# Redesigning a minibinder against a secreted protein

The target, a secreted protein: MEWLTSLAPVLSPIFGMAGVLGGAWLVYRGNRRKIETDAQAAEASTFVASVQTVTEGFTKLLEQQRATNAQTLERVTTLENRVERLEEEQRQWRRWKAAAVEYIQQLRAMLAKLYTGPPPSPPREIAEDLVDGPGT

The starting binder: SSALKILKKMANDFDEKAEKFLKGLQKLIKLLKKGDDDDDDDDDEEIDALFFKLFKYLILLPPLLIIKEILVEEAEEEDDD

Predicted structure:
């Protein structure tokens, strides 16, 4: 649940904004008629200021999230490129291995024409590739 | 990159909804300052509708942030089956 800890700095301001907007709406509905007193004018002015504060806070939140999203996309792209490079290297090693096995088989065939004794045992890592199994 | 496409889509969706919320806030401020000069009955209905729209976006934004963080966490974890 580590995503909860990472989200708290963002979700907490959103709940605060909901509270401010909820309070502002209640004040607005209480003053729905025209402003008739200095106290009602002060409440209306405070209400507008509260919405302006939410607007400024949300703008900063949005800027922070845009930066985080851009960074995240860059990191994922970098990781995908690294995977592609590793897969290409693996394909190159497979081709090199196939060529090496083919060359060893040719040499073994030539040796069999010149020498009747048993050949050296191959290293364990390549032995099954040299046995001519159906899965080579 | 399925993960990259999903993250890009989530980021665009969040950005779109956040801009609409911000524009809604700006419009609300404009209507509240204007209300002293005009027919208050028409403004009252528009202002109520705008508040409901703003609350709608406030409800929609947290799930997008949560989904993004879950996807980022999965993308950063290497096969932790």
């Amino acid at each position: 649940m580590e995503w909860l800890t990472s989200l708290a700095p963002v979700l907490s301001p959103i709940f605060g904004m909901a509270g401010v907007l909820g309070g502002a709406w209640l004040v607005y509905r209480g003053n729905r008629r025209k402003i008739e007193t200095d106290a009602q004018a002060a409440e209306a002015s405070t209400f507008v200021a509260s919405v302006q504060t939410v607007t400024e806070g949300f703008t900063k939140l949005l800027e922070q999230q845009r930066a985080t999203n851009a960074q995240t996309l860059e990191r994922v792209t970098t990781l995908e490129n690294r995977v592609e490079r590793l897969e290409e290297e693996q394909r190159q090693w497979r081709r090199w291995k196939a060529a090496a096995v083919e060359y060893i088989q040719q040499l073994r065939a030539m040796l069999a024409k010149l020498y009747t004794g048993p050949p050296p045992s191959p290293p364990r890592e390549i032995a099954e590739d040299l046995v001519d199994g159906p899965g080579t | 990159s399925s993960a990259l496409k999903i993250l890009k889509k989530m980021a665009n969706d969040f950005d779109e909804k956040a801009e609409k919320f911000l524009k809604g806030l700006q419009k609300l401020i404009k209507l509240l300052k204007k209300g002293d000069d005009d027919d208050d009955d028409d403004d009252d209905e528009e202002i109520d509708a705008l508040f409901f729209k703003l609350f709608k976006y406030l409800i929609l934004l947290p799930p997008l942030l949560i989904i993004k963080e879950i996807l980022v966490e999965e993308a950063e974890e290497e096969d932790d089956d």

All structures and binding effects here are computational predictions, not experimental measurements.

## Helix 1 near the target's Arg66 and Asn69

The first design combines S1D and A11I. The binder's Ser1 only grazes the target's Glu80, while Ala11 rests against the target's Asn69. The pair is inferior by the score and is dropped. With no reliable pose, the contacts cannot tell us which change is responsible.

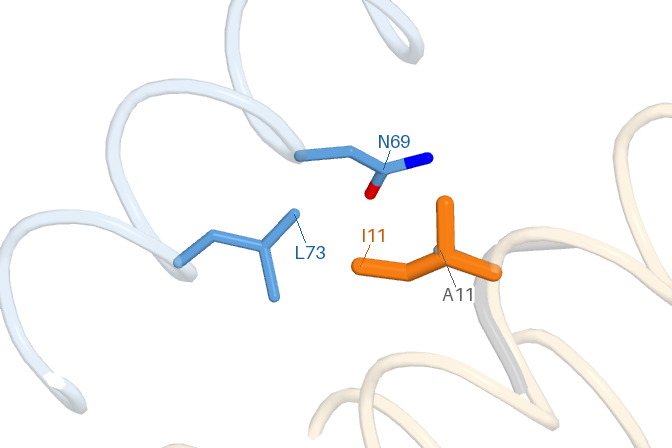
A11I beside the target's Asn69 and Leu73, with the old side chain gray, the new one orange and target residues blue. The close-ups each come from a single predicted structure, whose polar contacts are dashed; the text follows the consensus of the predictions, so the two can differ.

E19F replaces a binder glutamate that forms a salt bridge with the target's Arg66. The modelled interaction gets weaker. Phe19 hardly reaches the arginine, so the design seems to surrender a charge pair for little in return.

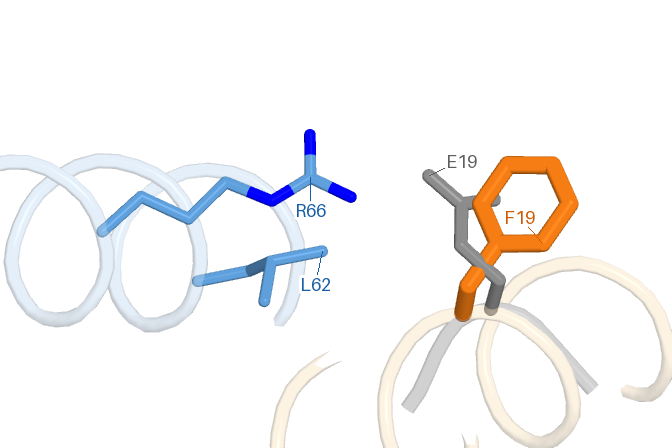
E19F with the target's Leu62 and Arg66.

Next come A11H and F14L, where the binder meets the target's Asn69 and Gln65, respectively. Together they are expected to reduce affinity. The complex has no dependable pose, leaving the cause open.

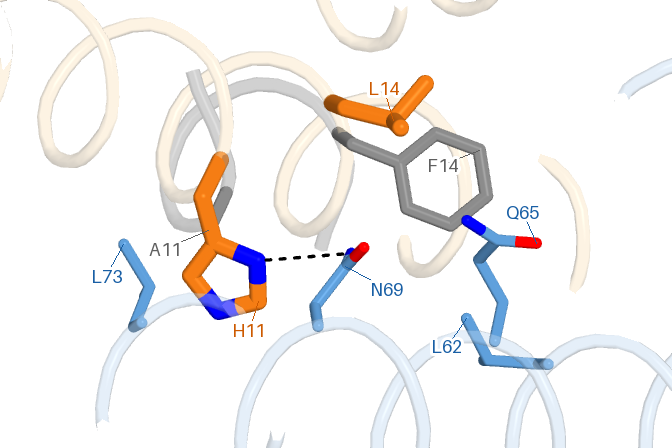
A11H and F14L with the target's Leu62, Gln65, Asn69 and Leu73.

## The hydrophobic core and its polar edge

D43W and L65F both alter helix 2. The binder's Asp43 brushes the target's Tyr28, and Leu65 lies against the target's Val10 and Gln65. This design is inferior to the parent by the score. Phe65 keeps the same partners, Trp43 makes only glancing contact, and the binder's Asp44 loses a hydrogen bond to Tyr28. The extra bulk appears to shift the fit without improving it.

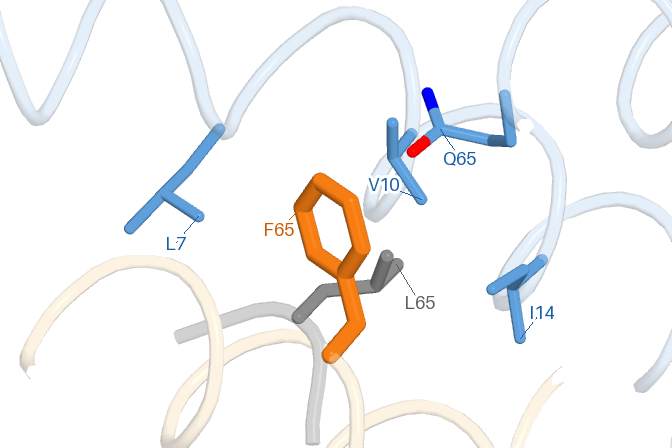
L65F with the target's Leu7, Val10, Ile14 and Gln65.

E19Y and L25T change the binder's partner for Arg66 and a leucine nestled among the target's Leu21, Val54 and Thr55. Predicted affinity stays about level, and the parent is kept. Tyr19 finds no lasting contact, but Thr25 touches the target's Val51 and hydrogen-bonds to Thr55, which may offset the lost salt bridge.

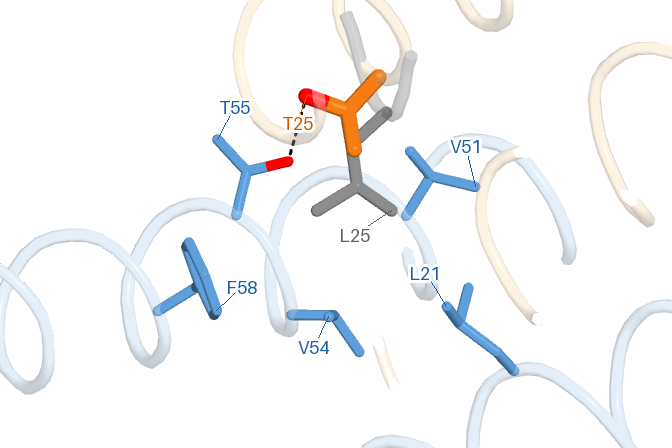
L25T with the target's Leu21, Val51, Val54, Thr55 and Phe58.

D15S removes the binder's other salt bridge to the target's Arg66. The modelled interaction weakens, and the pose becomes uncertain. A short, neutral serine cannot replace the charge, suggesting that Asp15 helps hold helix 1 in place.

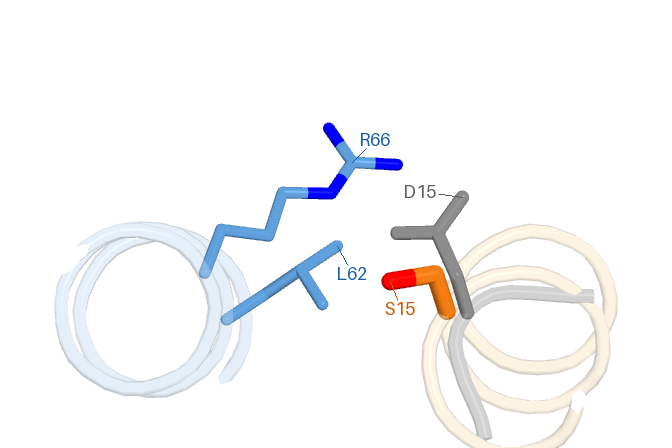
D15S with the target's Leu62 and Arg66.

Now A11I is tried alone, at the binder alanine facing the target's Asn69. The modelled interaction gets stronger, and this design becomes the parent. Ile11 keeps Asn69 and reaches the target's Leu73, which the binder's Leu7 now touches too. The larger hydrophobic side chain probably fills space that alanine left empty. In hindsight, S1D looks like the liability in the first design.

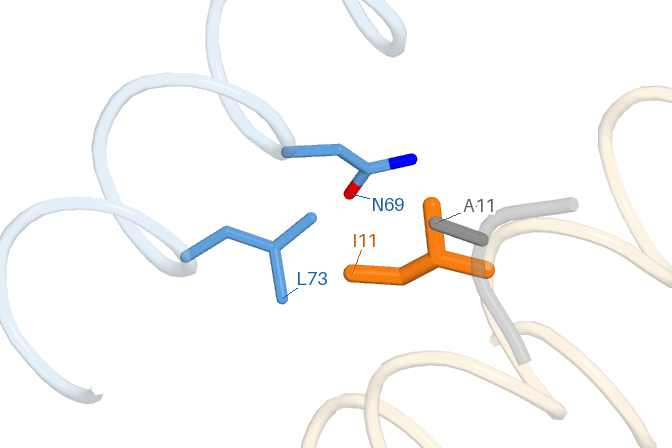
A11I with the target's Asn69 and Leu73.

E19L swaps out the binder glutamate that now both leans on and pairs with the target's Arg66. It is expected to reduce affinity. Leu19 still touches the arginine but cannot pair with its charge, and the binder's Asp15 loses its bridge as well. Hydrophobic contact alone seems a poor substitute here.

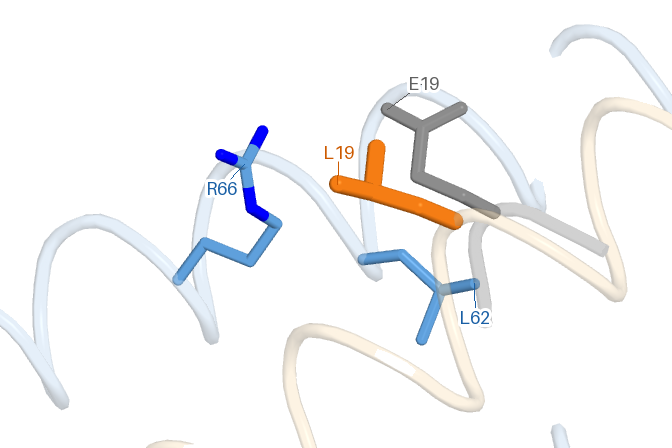
E19L with the target's Leu62 and Arg66.

L58T and L65I change binder leucines that sit against the target's Met17 and Ala18, and its Val10, respectively. By the score, the result is inferior. Ile65 adds the target's Leu11, but Thr58 loses Met17, and the binder's Phe55 comes away from the target's Leu21 and Gly22. Either side chain, both branched close to the backbone, could be unsettling helix 2.

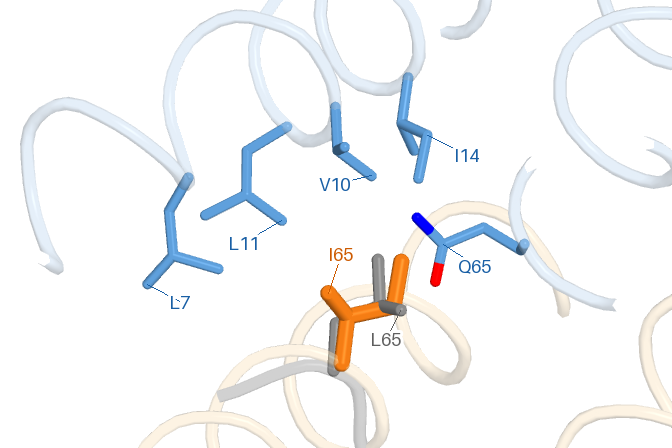
L65I with the target's Leu7, Val10, Leu11, Ile14 and Gln65.

F21E and L28V lie along helix 1, where the binder's Phe21 contacts the target's Leu21 and Phe58, and Leu28 contacts its Val51. The modelled interaction gets much weaker, and no reliable pose emerges. Burying a charge among hydrophobic residues is the likelier culprit, though the shorter valine may contribute.

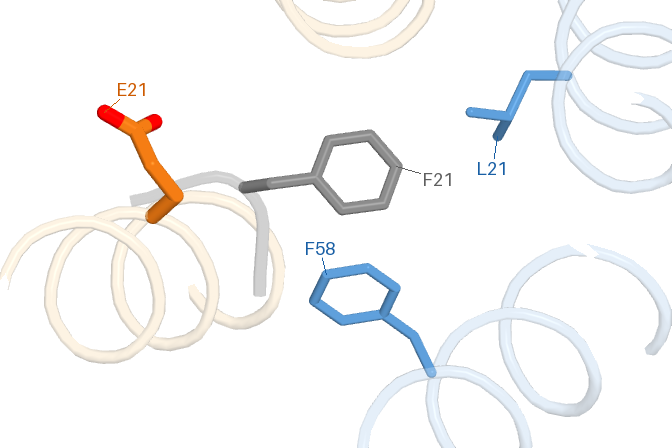
F21E, laid onto the parent's pose, with the target's Leu21 and Phe58.

## Along both helices, from Trp3 to Glu80 of the target

In the design with K8R and F14Y, the outgoing binder residues are a lysine skimming the target's Leu73 and a phenylalanine resting on its Gln65. Affinity is predicted to fall. Arg8 lies against Leu73, hydrogen-bonds to the target's Thr77 and pairs with its Glu80. However, Tyr14 holds Gln65 only loosely, and the binder's Asp15 loses its bridge to Arg66. Those losses may outweigh the new contacts.

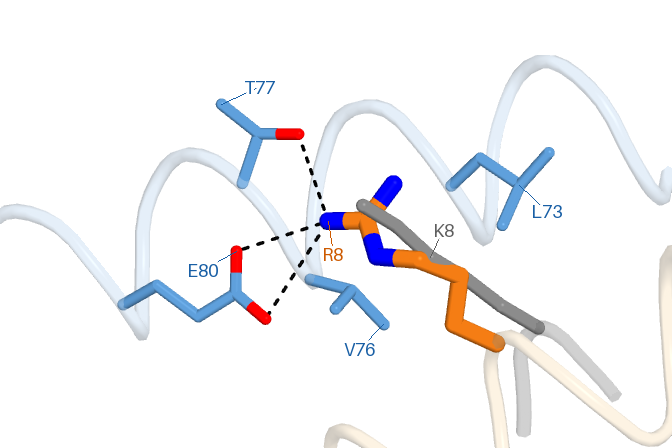
K8R with the target's Leu73, Val76, Thr77 and Glu80.

F55W and L58V change neighbors on helix 2. The binder's Phe55 covers the target's Leu21, Gly22 and Trp25, while Leu58 covers Met17 and Ala18. The design is far inferior by the score. Trp55 trades that packing for a hydrogen bond to the backbone of Ala18, and Val58 loses Met17. Tryptophan may be too large for this shallow surface and valine too short, but their effects cannot be separated.

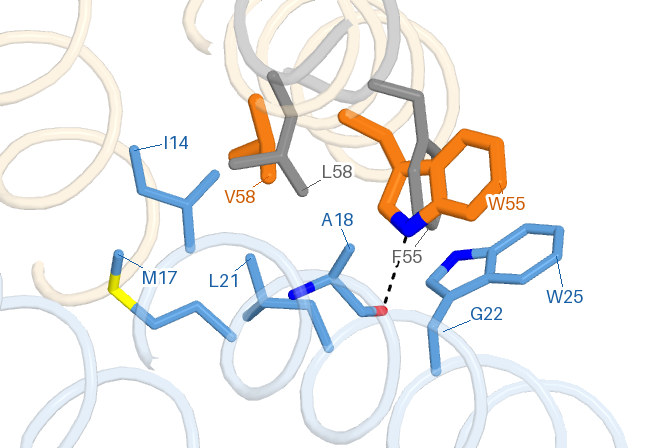
F55W and L58V with the target's Ile14, Met17, Ala18, Leu21, Gly22 and Trp25.

L4F and D44E sit at opposite ends of the interface. The binder's Leu4 touches the target's Val76, Thr77 and Glu80, and Asp44 hydrogen-bonds to its Tyr28. The modelled interaction gets weaker. Phe4 exchanges Thr77 for Leu79, while Glu44 leaves Tyr28 to rest on the target's Arg32. As with E19L and the K8R design, binder position 8 gains a bridge to Glu80 while Asp15 loses Arg66, hinting at an unfavorable shift of helix 1.

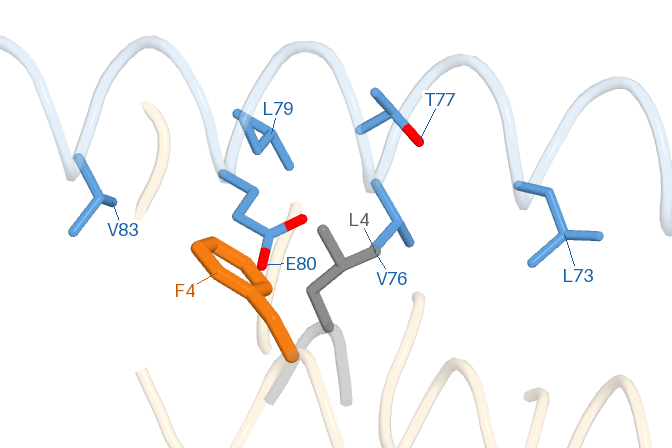
L4F with the target's Val76, Thr77, Leu79 and Glu80.

L32V shortens a binder leucine lying on the target's Phe47 and Val48, and E73Q neutralizes a glutamate that just reaches the target's Glu2 and Trp3. The pair is expected to enhance affinity, and both changes carry forward. Val32 keeps its partners, and the binder's Leu28 gains Phe47. Gln73 settles against Glu2 and Trp3 and hydrogen-bonds to their backbone. Less repulsion from Glu2 could help, as could a snugger fit around valine.

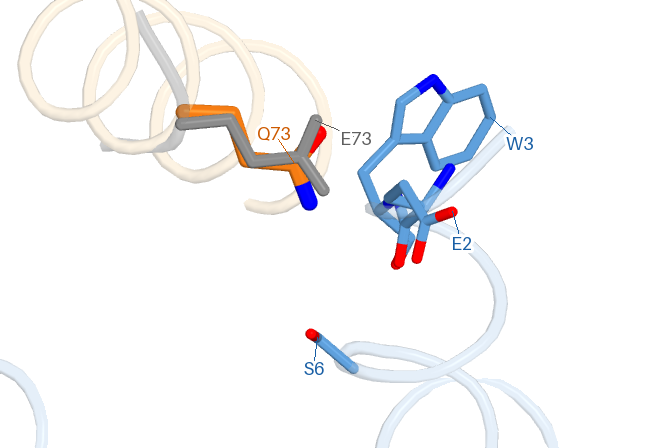
E73Q with the target's Glu2, Trp3 and Ser6.

F51M and E78R follow on helix 2. The binder's Phe51 sits against the target's Trp25 and Phe47, whereas Glu78 has no stable partner. This design is superior by the score and becomes the parent. Met51 keeps Trp25 and trades Phe47 for the target's Leu21, while the binder's Val32 reaches the target's Ala44. Flexible methionine may let the helices settle better. Arg78 makes no lasting contact, but could still help by lessening the binder's strong negative charge.

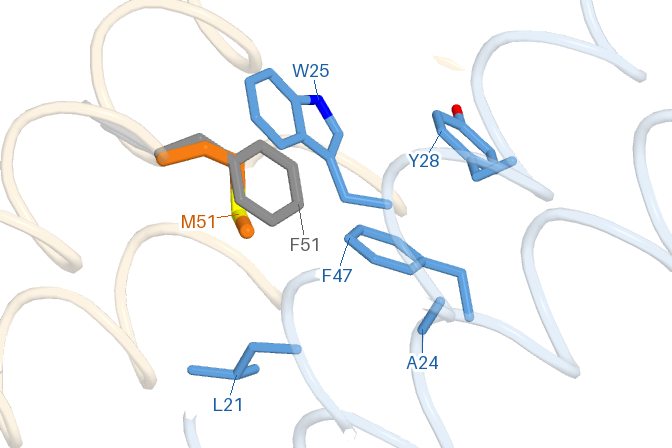
F51M with the target's Leu21, Trp25, Tyr28 and Phe47.

K8Q and Q73E replace the binder lysine that grazes the target's Leu73 and the glutamine against its Glu2 and Trp3. The modelled interaction is essentially unchanged, so the parent stays. Gln8 now rests on Leu73, and Glu73 holds Trp3 but loses Glu2. Either the changes cancel, or the charge at binder position 73 matters little.

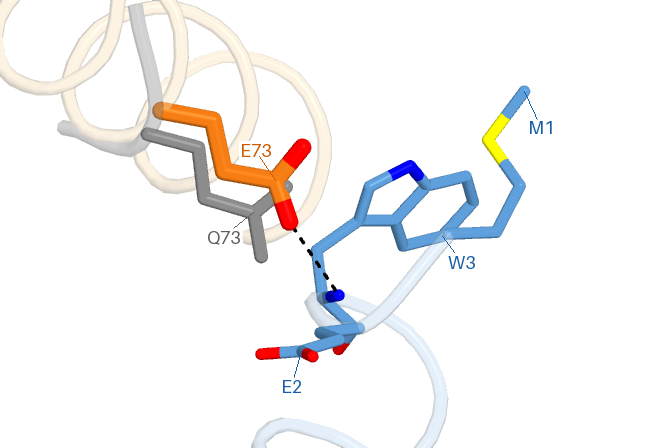
Q73E with the target's Met1, Glu2 and Trp3.

## The whole interface

The best design carries A11I, L32V, F51M, E73Q and E78R. It is far superior to the start by the score, and its interface is predicted with confidence.

Its sequence: SSALKILKKMINDFDEKAEKFLKGLQKLIKLVKKGDDDDDDDDDEEIDALMFKLFKYLILLPPLLIIKEILVQEAEERDDD

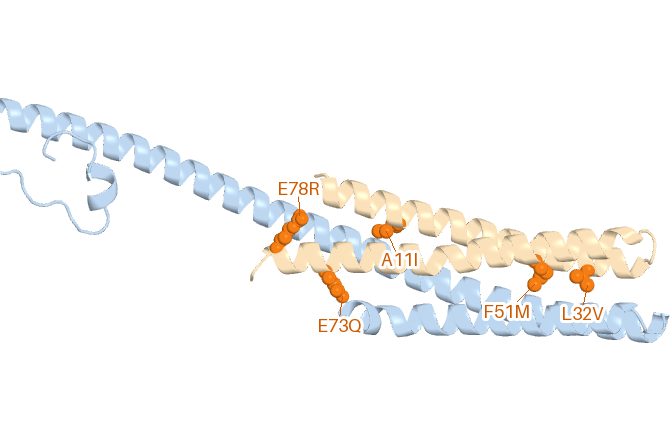
The final complex, with the target pale blue, the binder pale orange and the side chains that differ from the start as orange spheres.

## What this target wants

The predictions favor a long hydrophobic face spread over both binder helices. On helix 1, Phe21, Leu25, Leu28 and Val32 cover the target's Leu21 and its stretch from Phe47 to Phe58. Ile11 reaches the target's Leu73, and is the only change shown to help on its own. On helix 2, Met51, Phe55 and Leu58 cover the target from Ile14 to Trp25, while Leu65 and Ile66 meet its Trp3, Leu7 and Val10.

At the edges, the predictions favor acidic side chains facing the target's arginines, particularly binder Asp15 and Glu19 opposite Arg66. Binder position 73 accommodates either glutamine or glutamate beside the target's Trp3.

They disfavor serine at binder position 15 and purely hydrophobic residues at 19. From paired changes, and so less certainly, they also argue against a charge at 21, tryptophan at 55, shorter side chains at 58 and an acid at 1. A new hydrogen bond or salt bridge is not enough to raise predicted affinity when it comes at the expense of core packing or the link to Arg66.